# Interface edits in a minibinder against a DUF899 protein

The target is a DUF899 domain-containing protein, or possibly one domain of it. Its site centers on a helical stretch that mixes nonpolar and basic side chains, bordered by loops.

Target sequence: MSLPEIVSREQWRAAREELRRREESARREREALGAERRRLPMVEVDPEYLFEGGDGKATLLDLFEGRSQLVVHHFMFAPEWVTGCPCCAAFLDQVGHLAHLRARDTSFAAVSRAPFTRILPFKARMGWTVPWYSSAPGDFNDDFEATVRDGGKPVERPGLSCFLRDRDRVFHTYSVYDADLDELGTTAALLDLTALGRRPAGSQALRLHDEYDF

Starting binder sequence: MGDKPLSPEQIEKMKEHMKEEGGEYYEYFLELLEEAEKEGKLNFKDIQIYFERLYEKLERKRR

A model of the two together, with the target as the first chain:
């Protein structure tokens, strides 16, 4: 890929300003979709879906930690795997400090079908402090399409599901899966601002963050 | 990477994480690392196997 044209500061400002207007138009469109998303109807769901976590058994209601909103990361980690999916690991690396969500009355948790005994050492290896639960004791992954059946064989699927709590009642409000998560990660967002973009020459394939060659 | 020996730095990071996040599993994690080292199996794949065996042992004691 050839390098962009080298120009004067003034020429750059003009080009940048022209692009800004197009960026503002796209942002307004994105905001309108956000408003539509918030108007989606919701489905009441079982607050007692069963999980296993660091303190033993937990329910879907418990994952809220007393807050009104919950975001669940459907982290691909099948029971027979040694490590979780690198794509989900890369996403979780980008979630950052949960204080900012919690200050807005919103909890975040990762959920995987793997037994908690597989999750905990992997979590320790990767250094994450995000609450992470195994859905193995119950049907959560199947019911929220984080595990889908392909010819009867279970297949893991990455995604996010959002829930609202009203006292002891839980409602499913939104889900997004697969490639639709791409716009939520900060790595791709930052690279999209750069001149060489997402795949400069010499880029490594996606790996767990401790597996890159540096 | 599952078969590659964990570096001393990786082991220390895992210990620190388990101390903060592992609850009752922390002391048992330290024991399993000693066992894995004695057998020349300080790699992530084998650590997962040792950890699974530890969990089964703890579940029997809770019964």
């Amino acid at each position: 890929m050839s390098l962009p044209e080298i120009v004067s500061r003034e020429q750059w400002r003009a080009a940048r300003e022209e692009l800004r207007r197009r960026e503002e138009s796209a942002r307004r469109e994105r905001e309108a979709l956000g408003a539509e998303r918030r108007r989606l109807p919701m489905v009441e769901v079982d607050p007692e879906y069963l999980f296993e976590g660091g303190d033993g058994k937990a329910t879907l209601l418990d994952l809220f930690e007393g807050r009104s909103q919950l975001v669940v990361h459907h982290f691909m980690f099948a029971p027979e795997w040694v490590t979780g999916c690198p794509c989900c690991a890369a996403f979780l690396d980008q979630v950052g400090h949960l204080a900012h969500l919690r200050a807005r009355d919103t909890s975040f948790a990762a959920v995987s079908r793997a037994p908690f005994t597989r999750i905990l050492p992997f979590k320790a290896r990767m250094g994450w402090t995000v609450p992470w639960y195994s859905s193995a004791p119950g049907d959560f992954n199947d019911d929220f399409e984080a595990t889908v059946r392909d010819g009867g064989k279970p297949v893991e699927r990455p995604g996010l599901s959002c829930f609202l709590r009203d006292r002891d009642r839980v409602f499913h409000t939104y889900s997004v899966y697969d490639a639709d998560l791409d716009e939520l990660g900060t790595t791709a967002a930052l690279l999209d601002l750069t001149a060489l973009g997402r795949r400069p020459a010499g880029s490594q394939a996606l790996r767990l963050h401790d597996e890159y060659d540096f | 990477m599952g078969d590659k020996p964990l570096s001393p730095e990786q082991i220390e990071k895992m210990k620190e994480h388990m101390k903060e996040e592992g609850g009752e599993y922390y002391e048992y994690f330290l024991e399993l690392l000693e066992e894995a080292e004695k057998e020349g199996k300080l790699n992530f794949k084998d650590i997962q196997i040792y950890f699974e065996r530890l969990y089964e042992k703890l579940e029997r004691k809770r019964r």

The binder is a 63-residue helical minibinder that initially has no reliable placement on the target. All structures and binding effects described here are computed predictions, not measurements.

## 1. His17Met, Phe44Gln and Phe51Leu

Predicted engagement of the target by the His17Met/Phe44Gln/Phe51Leu variant wanes. Neither design is placed reliably, so contacts cannot explain the decline. The starting design remains the running best.

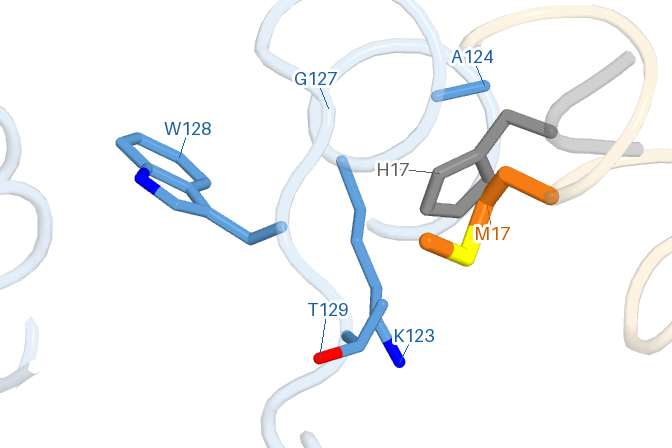
His17Met near target Lys123, Ala124 and Trp128, with the old side chain gray, the new one orange and target residues blue. In every panel, a dashed line is a polar contact in that particular model; the text goes by what most predictions agree on, which may be fewer bonds.

## 2. Lys45Arg

For the Lys45Arg variant, predicted affinity relative to the running best stays about level. The edit preserves a positive charge in helix 3, leaves the placement uncertain and is not kept.

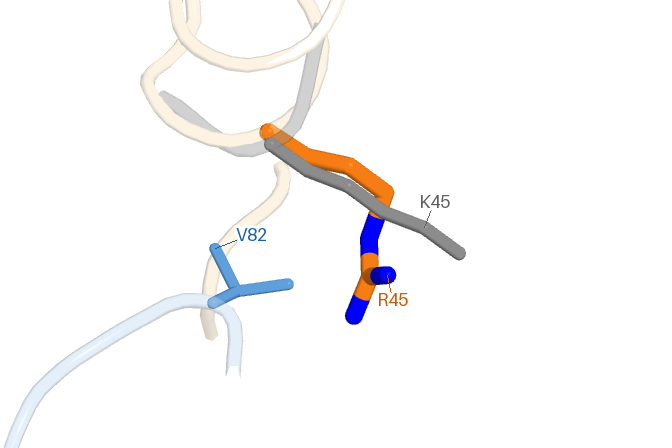
Lys45Arg near target Val82.

## 3. His17Ala, Ala36Leu and Phe51Leu

The binder bearing His17Ala, Ala36Leu and Phe51Leu is expected to stick to the target worse than the running best. With one edit in each helix and no dependable interface, the cause is unresolved. All are discarded.

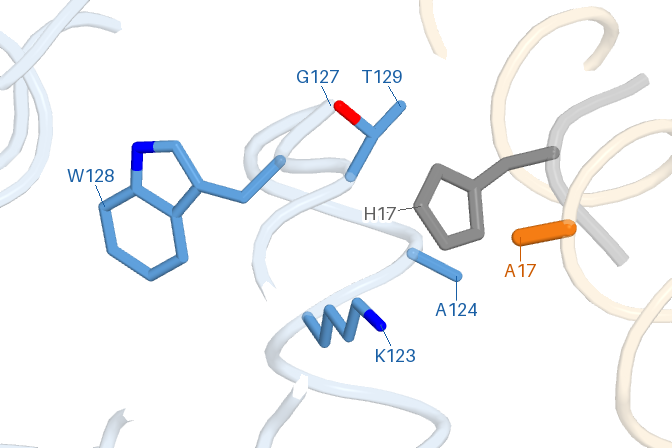
His17Ala near target Lys123, Ala124 and Trp128.

## 4. His17Tyr and Gln48Ala

Modelled engagement by the His17Tyr/Gln48Ala variant intensifies, and a defined interface appears. Binder Tyr17, in helix 1, lies against target Lys123, Ala124, Gly127 and Trp128, hydrogen bonding to Lys123 and the Trp128 backbone. Tyrosine plausibly suits this junction of helix and loop because its ring covers surface while its hydroxyl can reach exposed backbone.

Binder Ala48, in helix 3, only grazes target Val82. The edits' contributions are not separated, and both enter the running best.

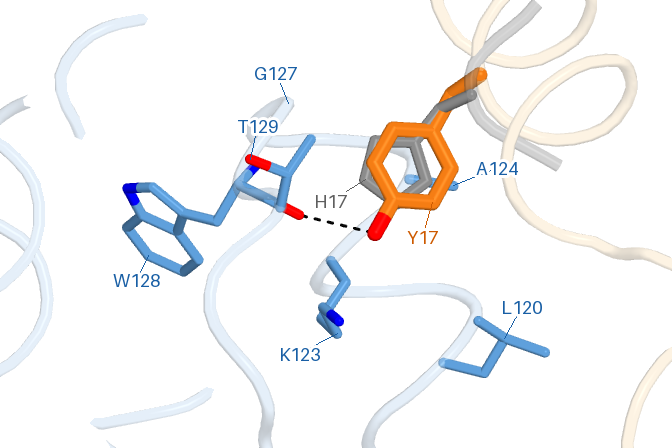
His17Tyr near target Lys123, Ala124, Gly127 and Trp128.

## 5. Phe51His

For the Phe51His variant, computed affinity falls sharply. Binder Phe51, in helix 3, rests on target Thr117, Leu120 and Pro121, whereas histidine leaves the binder without a reliable placement. This largely nonpolar patch probably disfavors the smaller, more polar ring. Phe51 is retained.

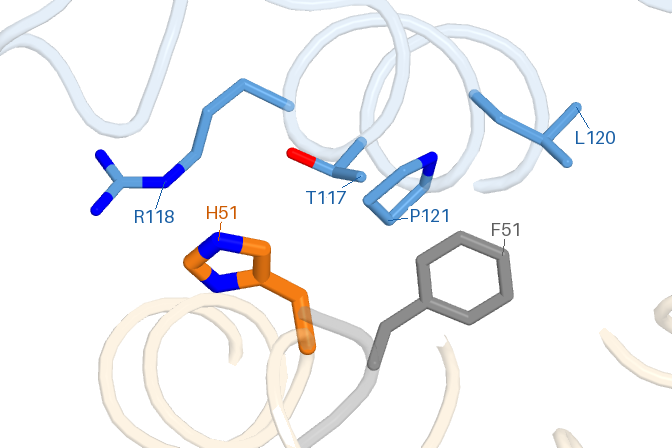
Phe51His, laid onto the earlier design's pose, near target Thr117, Leu120 and Pro121.

## 6. Tyr17Met

The binder bearing Tyr17Met is predicted to hold the target less well than the running best. The defined interface disappears, including the tyrosine's packing and hydrogen bonds at target Lys123 and Trp128. A flexible hydrophobic chain appears to be a poor substitute for a rigid ring with a polar tip, and Tyr17 stays.

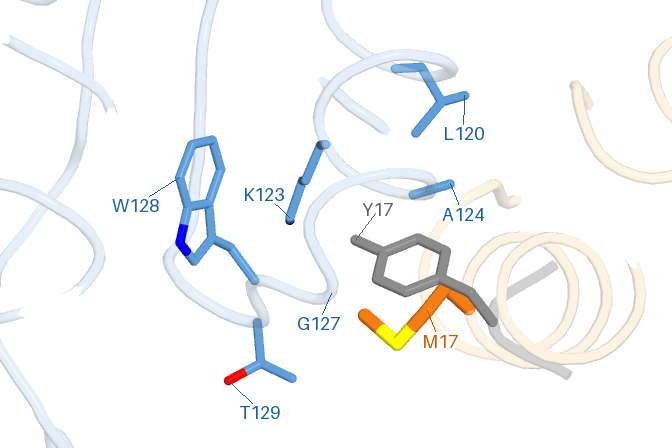
Tyr17Met near target Lys123, Ala124, Gly127 and Trp128.

## 7. Gln10Lys

Predicted engagement by the Gln10Lys variant strengthens. In helix 1, binder Gln10 hydrogen bonds to target Asp210; lysine instead lies against that aspartate, forms a salt bridge with it and hydrogen bonds to the target Arg125 backbone. Charge complementarity is a likely source of the gain.

Elsewhere, binder Glu52 gains packing against target Thr117, and binder Tyr55 loses a hydrogen bond to the target's own Glu52. The variant becomes the running best.

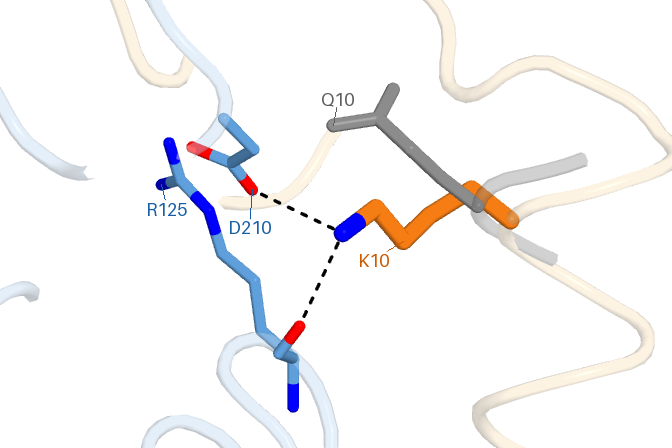
Gln10Lys near target Arg125 and Asp210.

## 8. Tyr17Lys and Tyr25His

For the Tyr17Lys/Tyr25His variant, predicted affinity drops steeply. Beforehand, binder Tyr17 lies beside target Lys123, and binder Tyr25, in helix 2, covers target Phe116 and Leu120; afterward, the placement is uncertain. Lost aromatic packing or repulsion between the lysines could be responsible. Neither edit is kept.

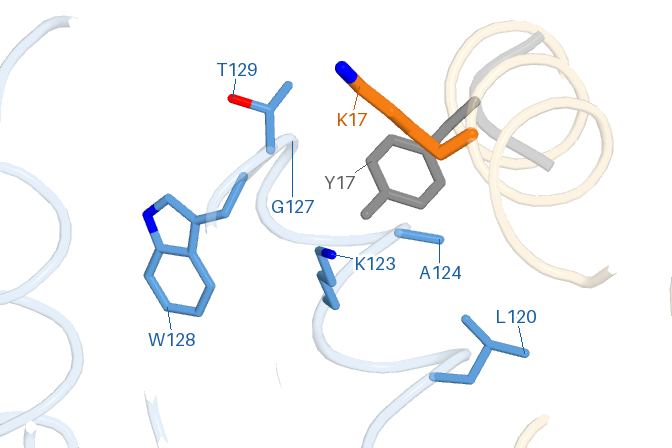
Tyr17Lys near target Leu120, Lys123 and Trp128.

## 9. Phe51Ala, Glu52Lys and Lys57Arg

The binder bearing Phe51Ala, Glu52Lys and Lys57Arg is expected to stick far worse than the running best, and it has no settled orientation. Alanine removes the ring that covers target Thr117 and Pro121, while Glu52Lys reverses the charge paired with target Arg118. Either could be costly; binder Lys57, also in helix 3, has no stable contact to lose. All are discarded.

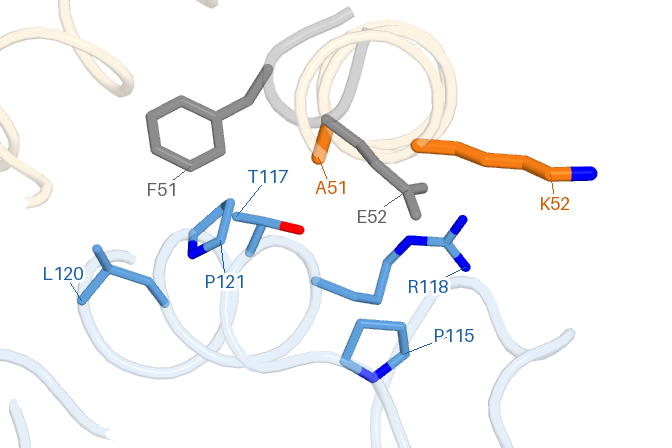
Phe51Ala and Glu52Lys near target Thr117, Arg118 and Pro121.

## 10. Gly2Asn

Computed engagement by the Gly2Asn variant increases. Gly2, in the binder's N-terminal loop, makes no lasting contact, whereas asparagine hydrogen bonds to target Arg125. The added polar side chain may help tether the loop, and the edit joins the running best.

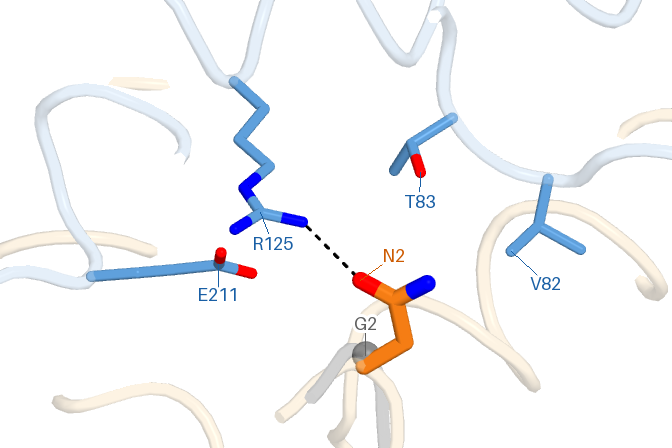
Gly2Asn near target Val82, Thr83, Arg125 and Glu211.

## 11. Asn2Gly, Lys10Arg and Phe44Gln

For the Asn2Gly/Lys10Arg/Phe44Gln variant, modelled affinity falls greatly, and the interface becomes undefined. Asn2Gly undoes the preceding gain, while arginine keeps the charge facing target Asp210 but changes its geometry. Binder Phe44, in helix 3, normally nestles among target Val82, Thr83, Pro121, Phe122 and Arg125, a surface that polar glutamine probably covers poorly. The loss cannot be assigned to one edit, and none is kept.

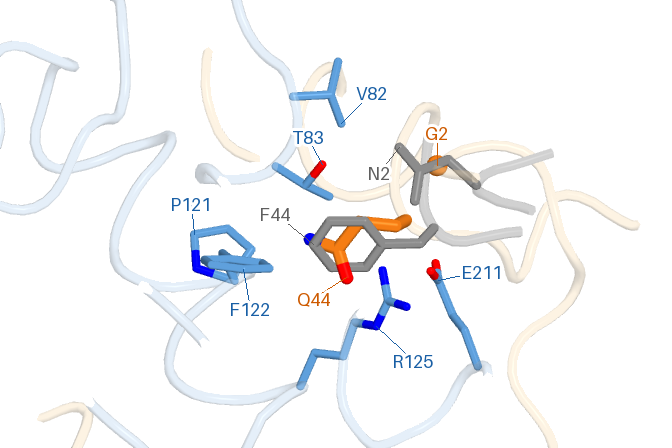
Phe44Gln and Asn2Gly near target Val82, Pro121, Phe122 and Arg125.

## 12. Lys10Gln, Met14Arg and Tyr17Gln

The binder bearing Lys10Gln, Met14Arg and Tyr17Gln is predicted to adhere much more weakly than the running best, and cannot be placed reliably. These helix 1 edits remove the salt bridge to target Asp210 and the ring beside target Trp128. They also put a positive charge where binder Met14 meets target Ala124 and Arg125. Each may contribute, and all are discarded.

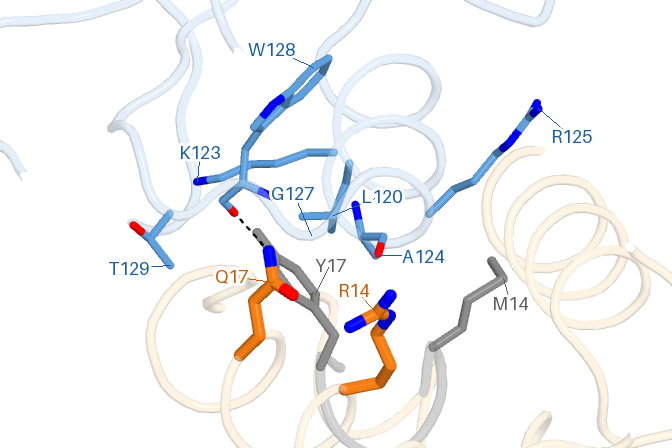
Tyr17Gln and Met14Arg near target Lys123, Ala124, Arg125 and Trp128.

## 13. Met1Ser

Predicted engagement by the Met1Ser variant persists essentially unchanged. The binder's terminal methionine leans on target Arg207 and Glu211, whereas serine only brushes Glu211, suggesting that this packing contributes little. The running best is unaltered.

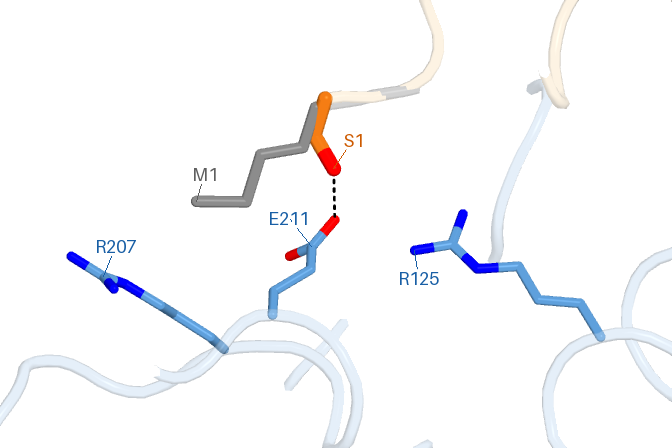
Met1Ser near target Arg125, Arg207 and Glu211.

## 14. Glu52Lys

For the Glu52Lys variant, computed affinity relative to the running best declines. Binder Glu52 forms a salt bridge with target Arg118; lysine loses it and rests against target Thr117. The arginine appears to favor an acidic partner, and Glu52 is retained.

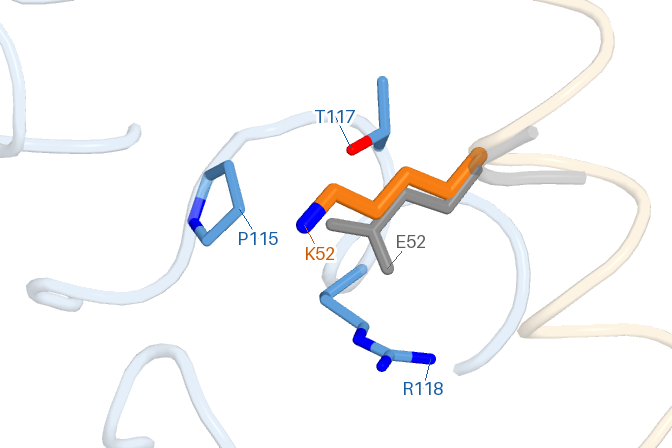
Glu52Lys near target Pro115, Thr117 and Arg118.

## 15. Met1Ser, Glu21Tyr and Leu32Ile

The binder bearing Met1Ser, Glu21Tyr and Leu32Ile is expected to stick better than the running best. In helix 1, binder Glu21 only skims target Leu120 and Thr129, whereas tyrosine settles against Thr129. Binder Ser1 again gives up the methionine's packing, and position 32, in helix 2, makes no persistent contact before or after.

Met1Ser alone is roughly neutral, so the new ring is a plausible cause, although an internal effect of Leu32Ile cannot be excluded. All three edits are carried forward.

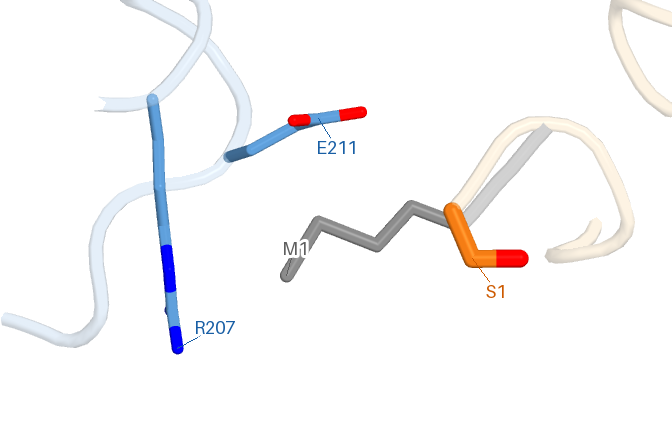
Met1Ser near target Arg207 and Glu211.

## 16. Glu27Pro, Ala36Leu and Leu58Arg

Modelled engagement by the Glu27Pro/Ala36Leu/Leu58Arg variant intensifies. None of these positions, in helices 2 and 3, touches the target consistently before or after, so direct contacts do not explain the gain. Packing against target Val82 passes from binder Phe44 and Lys45 to binder Asn2, Ala48 and Ile49, which may reflect a small shift in fit. The variant becomes the running best.

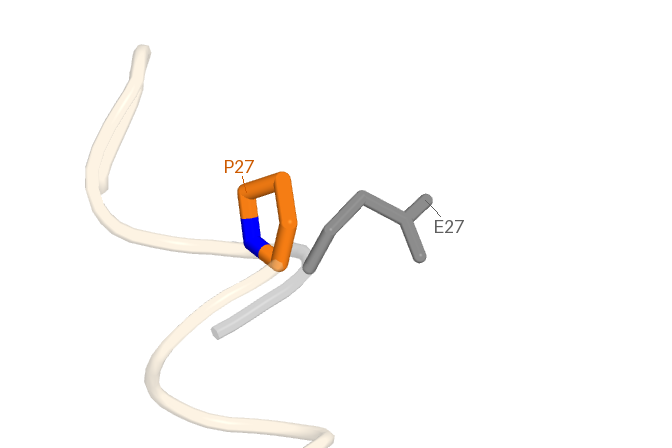
Glu27Pro, with no target residue close enough to be drawn.

## 17. Tyr17Phe, Ala48Tyr and Lys61Arg

For the Tyr17Phe/Ala48Tyr/Lys61Arg variant, predicted affinity falls sharply. Binder Phe17 preserves the ring's packing but loses the hydrogen bond to the target Trp128 backbone. Binder Tyr48 still meets target Val82 and adds packing and a hydrogen bond with target Arg118, yet binder Asn2 and Ile49 leave Val82, and binder Glu52 loses its packing against target Thr117. Binder position 61 remains without a stable contact.

The missing hydroxyl, crowding at position 48 or both may outweigh the added contacts. No edit is kept.

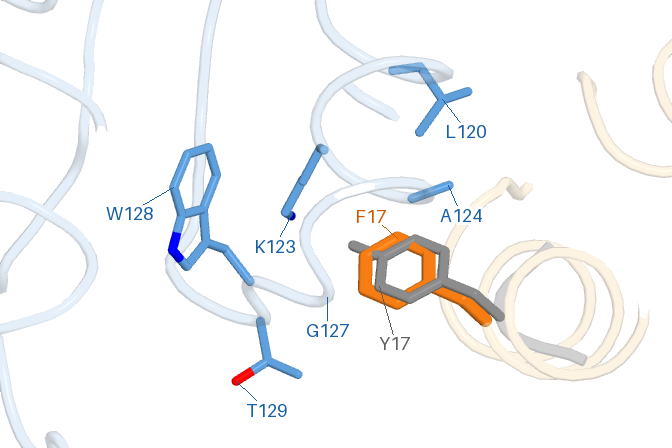
Tyr17Phe near target Lys123, Ala124, Gly127 and Trp128.

## The final design and what the predictions favor

The best design overall is variant 16, which has a confidently modelled interface and is predicted to bind far better than the start. It carries Met1Ser, Gly2Asn, Gln10Lys, His17Tyr, Glu21Tyr, Glu27Pro, Leu32Ile, Ala36Leu, Gln48Ala and Leu58Arg.

Final binder sequence: SNDKPLSPEKIEKMKEYMKEYGGEYYPYFLEILEELEKEGKLNFKDIAIYFERLYEKRERKRR

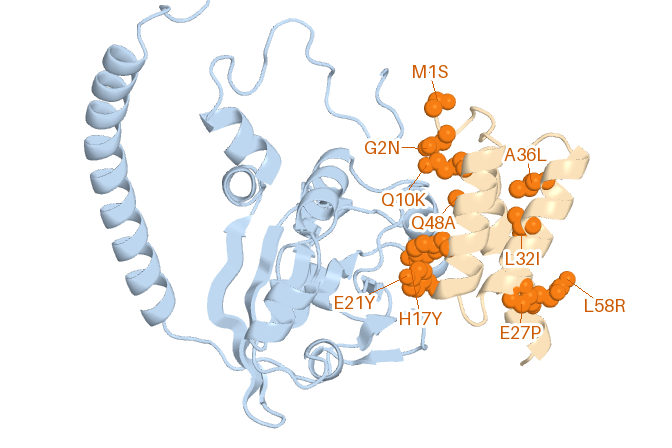
The whole final complex, with the target pale blue, the binder pale orange and side chains that differ from the start as orange spheres.

The predictions favor aromatic and nonpolar coverage of the target helix. Binder position 17 prefers tyrosine, which combines packing with a hydrogen bond to the target Trp128 backbone, and position 51 prefers a nonpolar ring over target Thr117 and Pro121. Binder Met14, Tyr21, Tyr25 and Phe44 extend the interface, although they are tested only in combined edits; binder Met18, Ile49 and Tyr55 add packing but are never varied.

Around this core, the predictions favor complementary polar groups: binder Lys10 for target Asp210, binder Glu52 for target Arg118 and binder Asn2 for target Arg125. On the binder, they disfavor methionine at 17, histidine at 51 and a positive charge at 52. With less certainty, they also argue against removing the hydroxyl at 17, placing a bulky ring at 48, or introducing more polar side chains at 14, 25 and 44.